# A minibinder against galactoside O-acetyltransferase

The binder covered a patch of β-strands and loops near the N-terminus of galactoside O-acetyltransferase, where hydrophobic side chains lay beside an acidic stretch and a strand edge offered backbone hydrogen bonds. All complexes were modeled, so structures and binding outcomes alike are predictions rather than measurements.

Target sequence: MAGYQVGEQVYIGEDLIVIDELDDRRRVRIGNRVSIAERVTLIVSSNANNSKIRPFVKERHGHVEIDDDAWLGTGCIIFPDVKVGKGAVVGAGAVVTKDVPDYTVVVGVPAKPIKKLNIPE

Starting binder: MRFITKEDAQNSKVGDVIPLDFRYNGVPAFAVLSKKKGRSYRFNIYVQDGDKRRFLFTLRLRSRQ

At the start, the binder's fifth strand paired with the target through backbone hydrogen bonds from T58, R60 and R62 to target L16, V18, D20 and L22. Binder F3, F22, F57 and L59 gathered around target Y4, while binder Y24 lay against target V10 and I12. Each candidate was built from the current lead, the best design up to that point, and compared with it. All mutations refer to the binder.

## R60L

With R60L, predicted affinity rose. Arginine at this fifth-strand position had rested on target I17. Leucine reached both I17 and I19 and kept the backbone bonds to target V18 and D20. A branched, nonpolar side chain probably suited the two isoleucines better than a long, charged one. This candidate became the current lead.

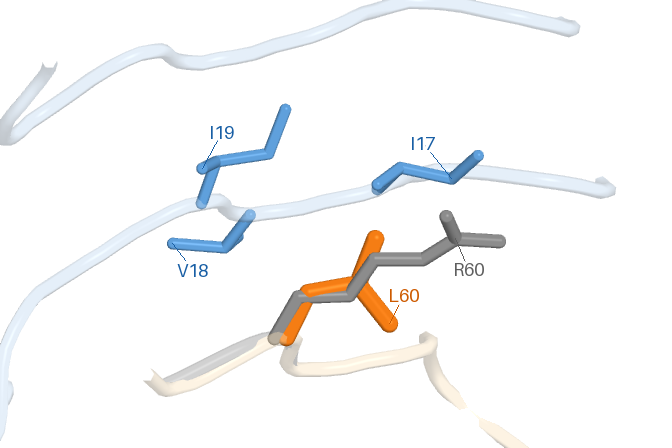
R60L beside target I17, V18 and I19, with the old side chain in gray, the new one in orange and target residues in blue. These views use one predicted model apiece and draw its polar contacts as dashes; some don't hold up in repeat predictions, and the text doesn't count them.

## L60M/S63M

L60M/S63M was expected to reduce affinity sharply and was discarded. M60 kept target I19 but lost I17, while M63 lay against target L22 as serine had. Binder R64 gained a hydrogen bond to target H61, but A9, Y41 and R62 all lost interactions with target L22. Either methionine could have disturbed the fit.

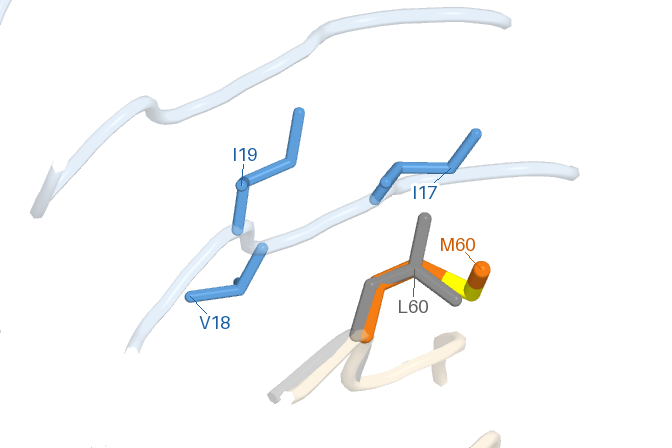
L60M with target I17, V18 and I19.

## I4V

I4V was inferior by the score and was dropped. Both side chains merely grazed target L22 from the binder's N-terminal loop, so the contacts did not explain the decline.

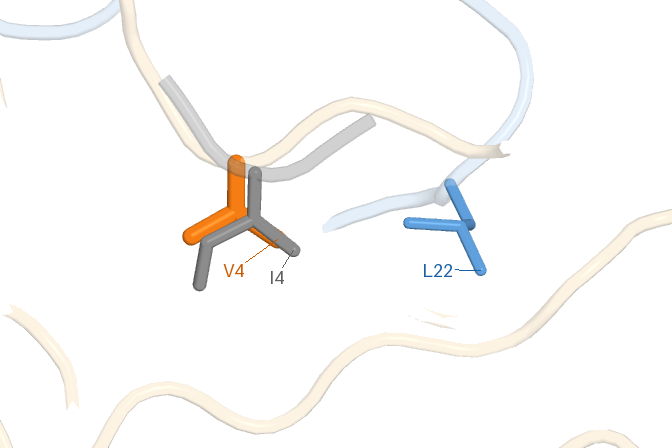
I4V near target L22.

## K6R

K6R left predicted affinity about level, and the lead stood. Arginine preserved the positive charge in the binder's first helix and, like lysine, only brushed target L22.

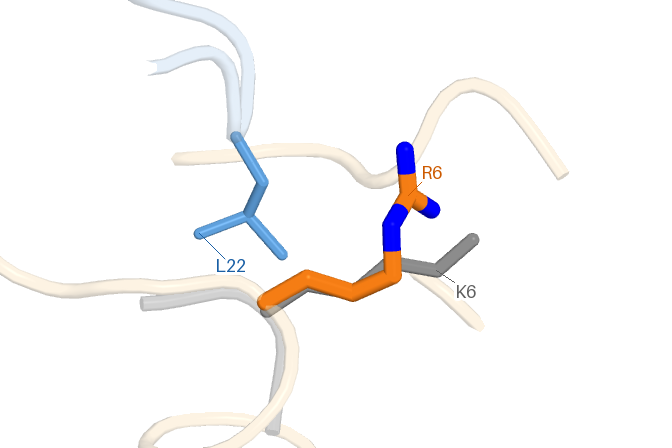
K6R near target L22.

## M1D/R2P/K6R/F22L

M1D/R2P/K6R/F22L was expected to enhance affinity and became the current lead. The first two binder residues, previously without stable contacts, now lightly touched the target, including R25. Binder R6 settled against target L22 and formed a salt bridge with D23. In the second strand, binder L22 contacted target Q5 and V6, where phenylalanine had met Y4 and V6.

Binder Y24 and N25 lost hydrogen bonds to the target backbone, so the gain came despite some costs. K6R alone had been neutral, suggesting that its salt bridge depended on the accompanying changes, but no single mutation could be credited.

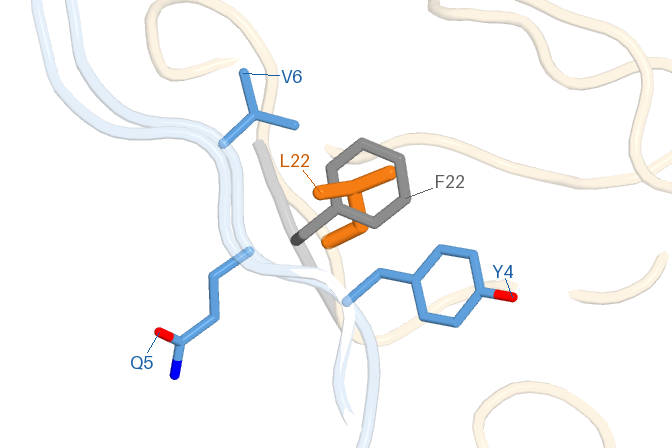
F22L with target Y4, Q5 and V6.

## R23K/N25Q

R23K/N25Q scored about the same as the lead and was not retained. Binder position 23, in the second strand, skimmed target V6 with either basic residue. In the adjoining loop, glutamine traded faint contact with target E8 and Q9 for equally faint contact with V10.

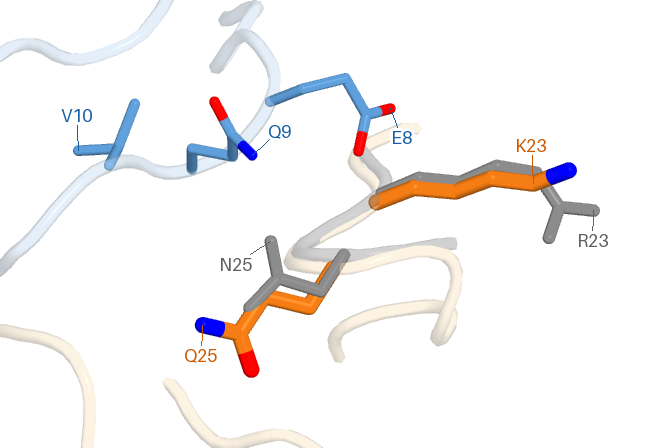
R23K and N25Q with target E8, Q9 and V10.

## R64S

Predicted affinity held steady with R64S, so the lead kept arginine. In the binder's C-terminal loop, R64 had formed a salt bridge with target E21 but also sat near the positive R26. Serine scarcely reached E21. Losing an attraction and a repulsion together may have left little net effect.

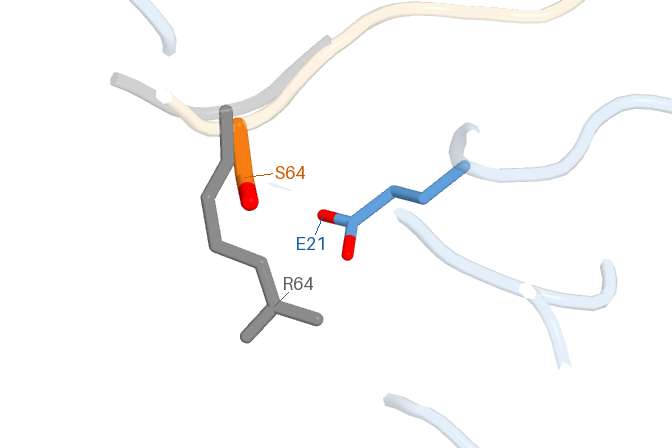
R64S beside target E21.

## D1E

D1E was expected neither to help nor to hurt and was set aside. Aspartate had glanced off target A2, G3 and R25, and the longer glutamate did likewise with target M1 and G3. Both kept the charge, and neither packed firmly.

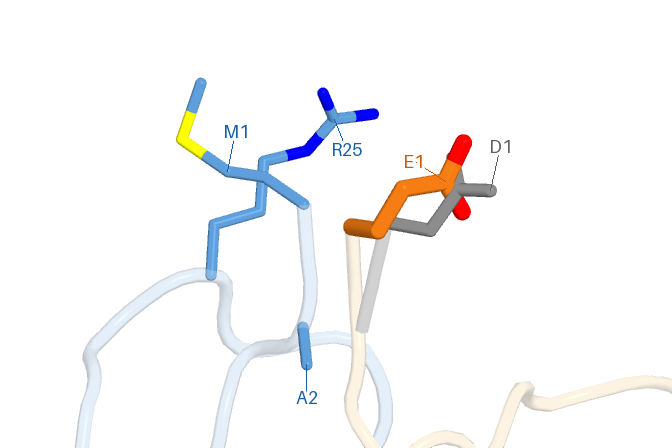
D1E with target M1, A2 and R25.

## R54K/F55K

R54K/F55K was superior by the score and became the current lead. Neither fifth-strand position had a stable target contact before or after, so the interface offered no direct explanation. An effect on the binder's own fold or charge was possible.

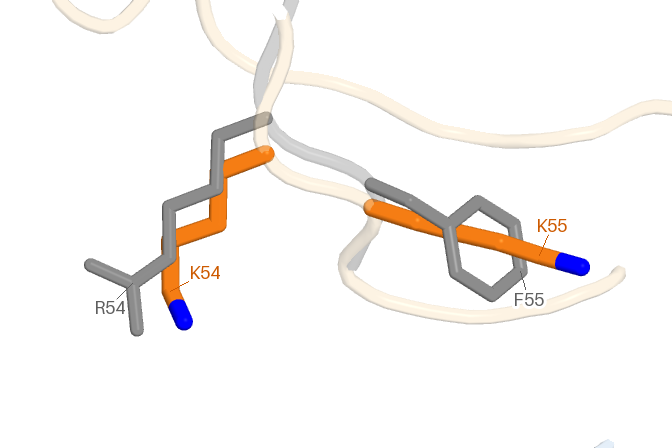
R54K and F55K, with no target residue close enough to be drawn.

## R6F/F57K/T58V/R64N

Predicted affinity fell steeply with R6F/F57K/T58V/R64N, which yielded no reliable binding arrangement and was rejected. In the lead, binder F57 had nestled among target Y4, L16 and V18, T58 had paired with the target backbone, and R6 and R64 had formed salt bridges with target D23 and E21. Placing lysine in a hydrophobic cluster was a plausible cause, though the mutations were not separated.

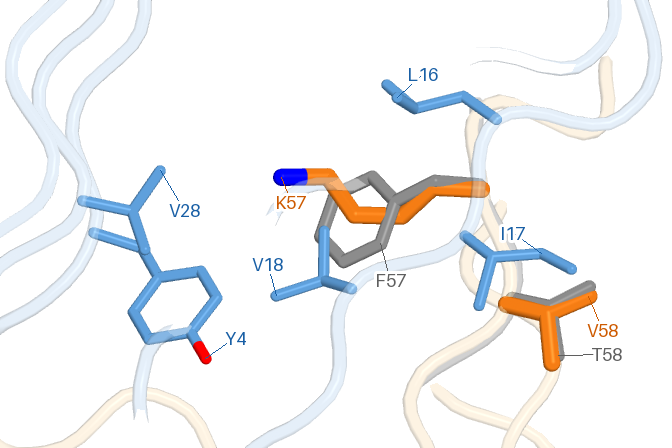
F57K and T58V, with the variant laid onto the earlier design's pose, beside target Y4, L16, I17, V18 and V28.

## F3M/R6I/F57D/L60H

F3M/R6I/F57D/L60H was far inferior by the score and was also rejected, its placement on the target being uncertain. It removed two aromatic rings from around target Y4, the salt bridge to D23, and the leucine covering I17 and I19. Aspartate is costly to bury among nonpolar groups, making F57D a suspect, but any of the four could have contributed.

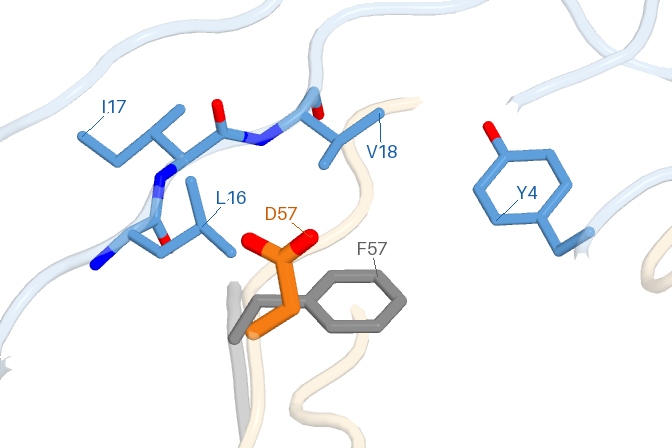
F57D, with the variant laid onto the earlier design's pose, beside target Y4, L16, I17 and V18.

## N25Q/D49E/R64S/Q65N

N25Q/D49E/R64S/Q65N made no appreciable difference to predicted affinity, and the lead stayed. Binder positions 49 and 65 had no lasting target contacts with either residue, and position 25 remained marginal, shifting from target G7, E8 and Q9 to V10. S64 again gave up the bridge to target E21.

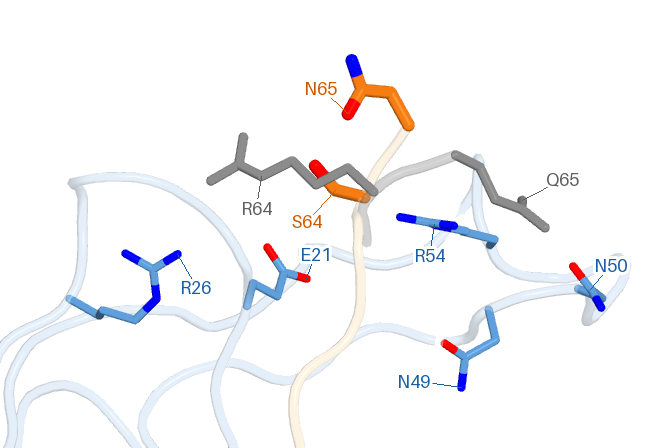
R64S and Q65N with target E21, R26, N49, N50 and R54.

## D1N/F3S/I4T/N25K

D1N/F3S/I4T/N25K was expected to hurt considerably and was discarded. Binder D1 had formed a salt bridge with target R25 in the current lead, and F3 had packed against target Y4. After mutation, positions 1, 3 and 4 had no stable target contacts, while K25 remained peripheral. Binder T5, L20 and D21 instead engaged target M1, which apparently did not compensate for the released N-terminal loop.

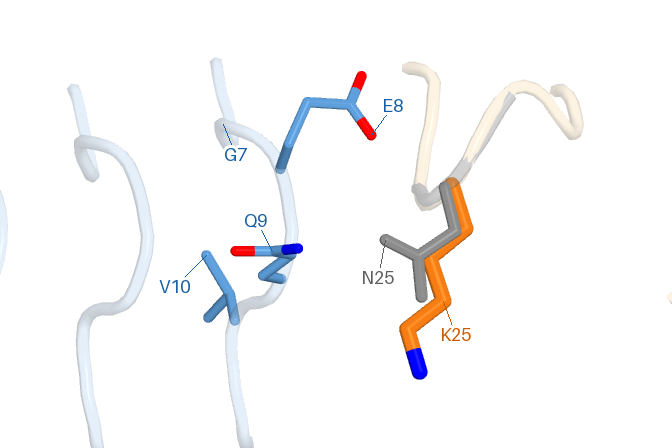
N25K with target G7, E8, Q9 and V10.

## R64S on the current lead

Repeated on this background, R64S left the score essentially unchanged and was not adopted. Serine had no persistent target contact, again suggesting that arginine, between target E21 and R26, added little overall.

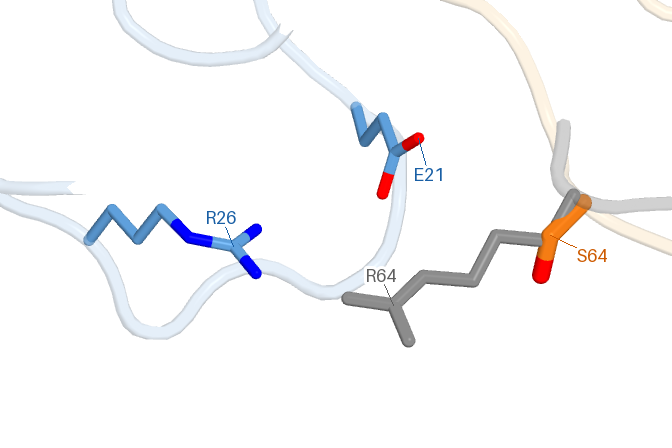
R64S with target E21 and R26.

## P2A/L56I/T58D/R62A

With P2A/L56I/T58D/R62A, predicted affinity fell markedly, and the lead was kept. Binder A2 lost proline's contact with target D23, I56 remained marginal, and D58 preserved its backbone pairing. A62 lost arginine's packing and hydrogen bond with target N49, along with the backbone bonds to target D20 and L22. Since alanine can make those backbone bonds, the strand end had probably shifted.

The binder's R6 salt bridge and its A9 and D21 contacts also disappeared, despite gains at I4, L22 and Y24. The damage could not be assigned to one mutation.

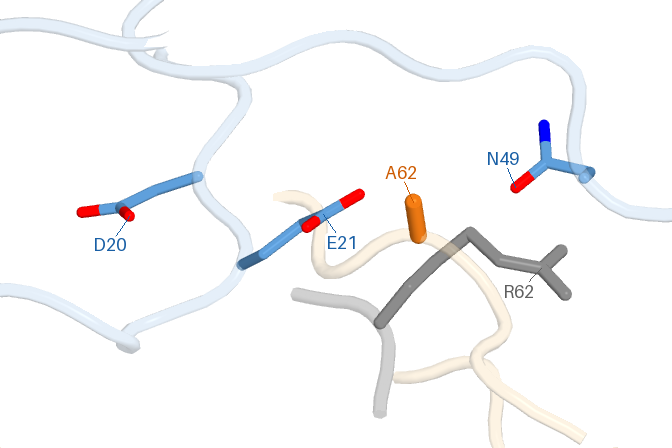
R62A with target D20, E21 and N49.

## P2I/L56R

P2I/L56R was expected to reduce affinity greatly and was not kept. Binder I2 left proline's site at target D23 to pack and pair with Y4, while R56 brought a charge near target V10, I12 and L16. Binder D21 lost its contact with target A2, and Y24 its hydrogen bond to V10. A rerouted N-terminus or the poorly matched charge might have been responsible.

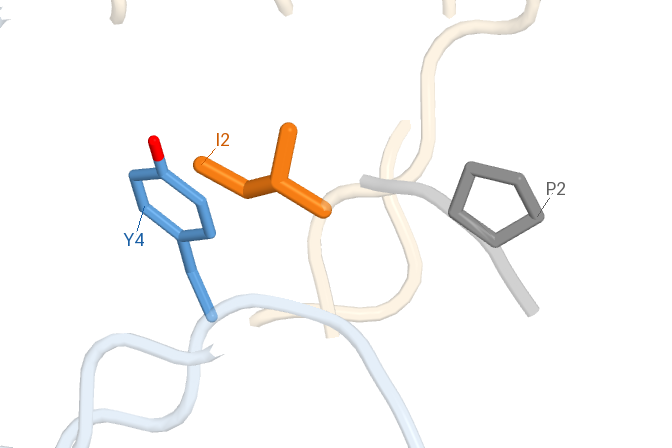
P2I, with the old binder laid onto the new pose, beside target Y4.

## The final design

The best design carried R60L, M1D/R2P/K6R/F22L and R54K/F55K. It was far superior to the start by the score, and its interface was modeled with confidence.

Final binder: DPFITREDAQNSKVGDVIPLDLRYNGVPAFAVLSKKKGRSYRFNIYVQDGDKRKKLFTLLLRSRQ

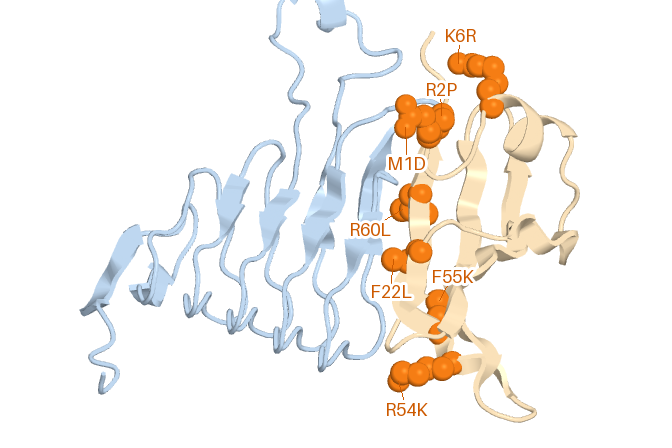
The whole final complex, with the target in pale blue, the binder in pale orange and side chains that differ from the start as orange spheres.

## What this target wants from a binder

The predictions favored a strand whose positions 58, 60 and 62 paired with the target backbone from L16 to L22, flanked by nonpolar packing. The clearest single preference was leucine over arginine at binder position 60, against target I17 and I19. The best model also placed binder F3, F57 and L59 around target Y4, with the latter two reaching V18, and binder L22 and Y24 over target V6.

At the rim, the favored design matched binder D1 to target R25, P2 and R6 to D23, and R62 to N49, though these preferences rested on combined mutations. Binder positions 23, 25, 49 and 65 tolerated conservative changes, and the salt bridge from position 64 appeared dispensable. The predictions disfavored combinations that put a charge at position 57, removed the ring at 3, replaced proline at 2 or shortened the side chain at 62.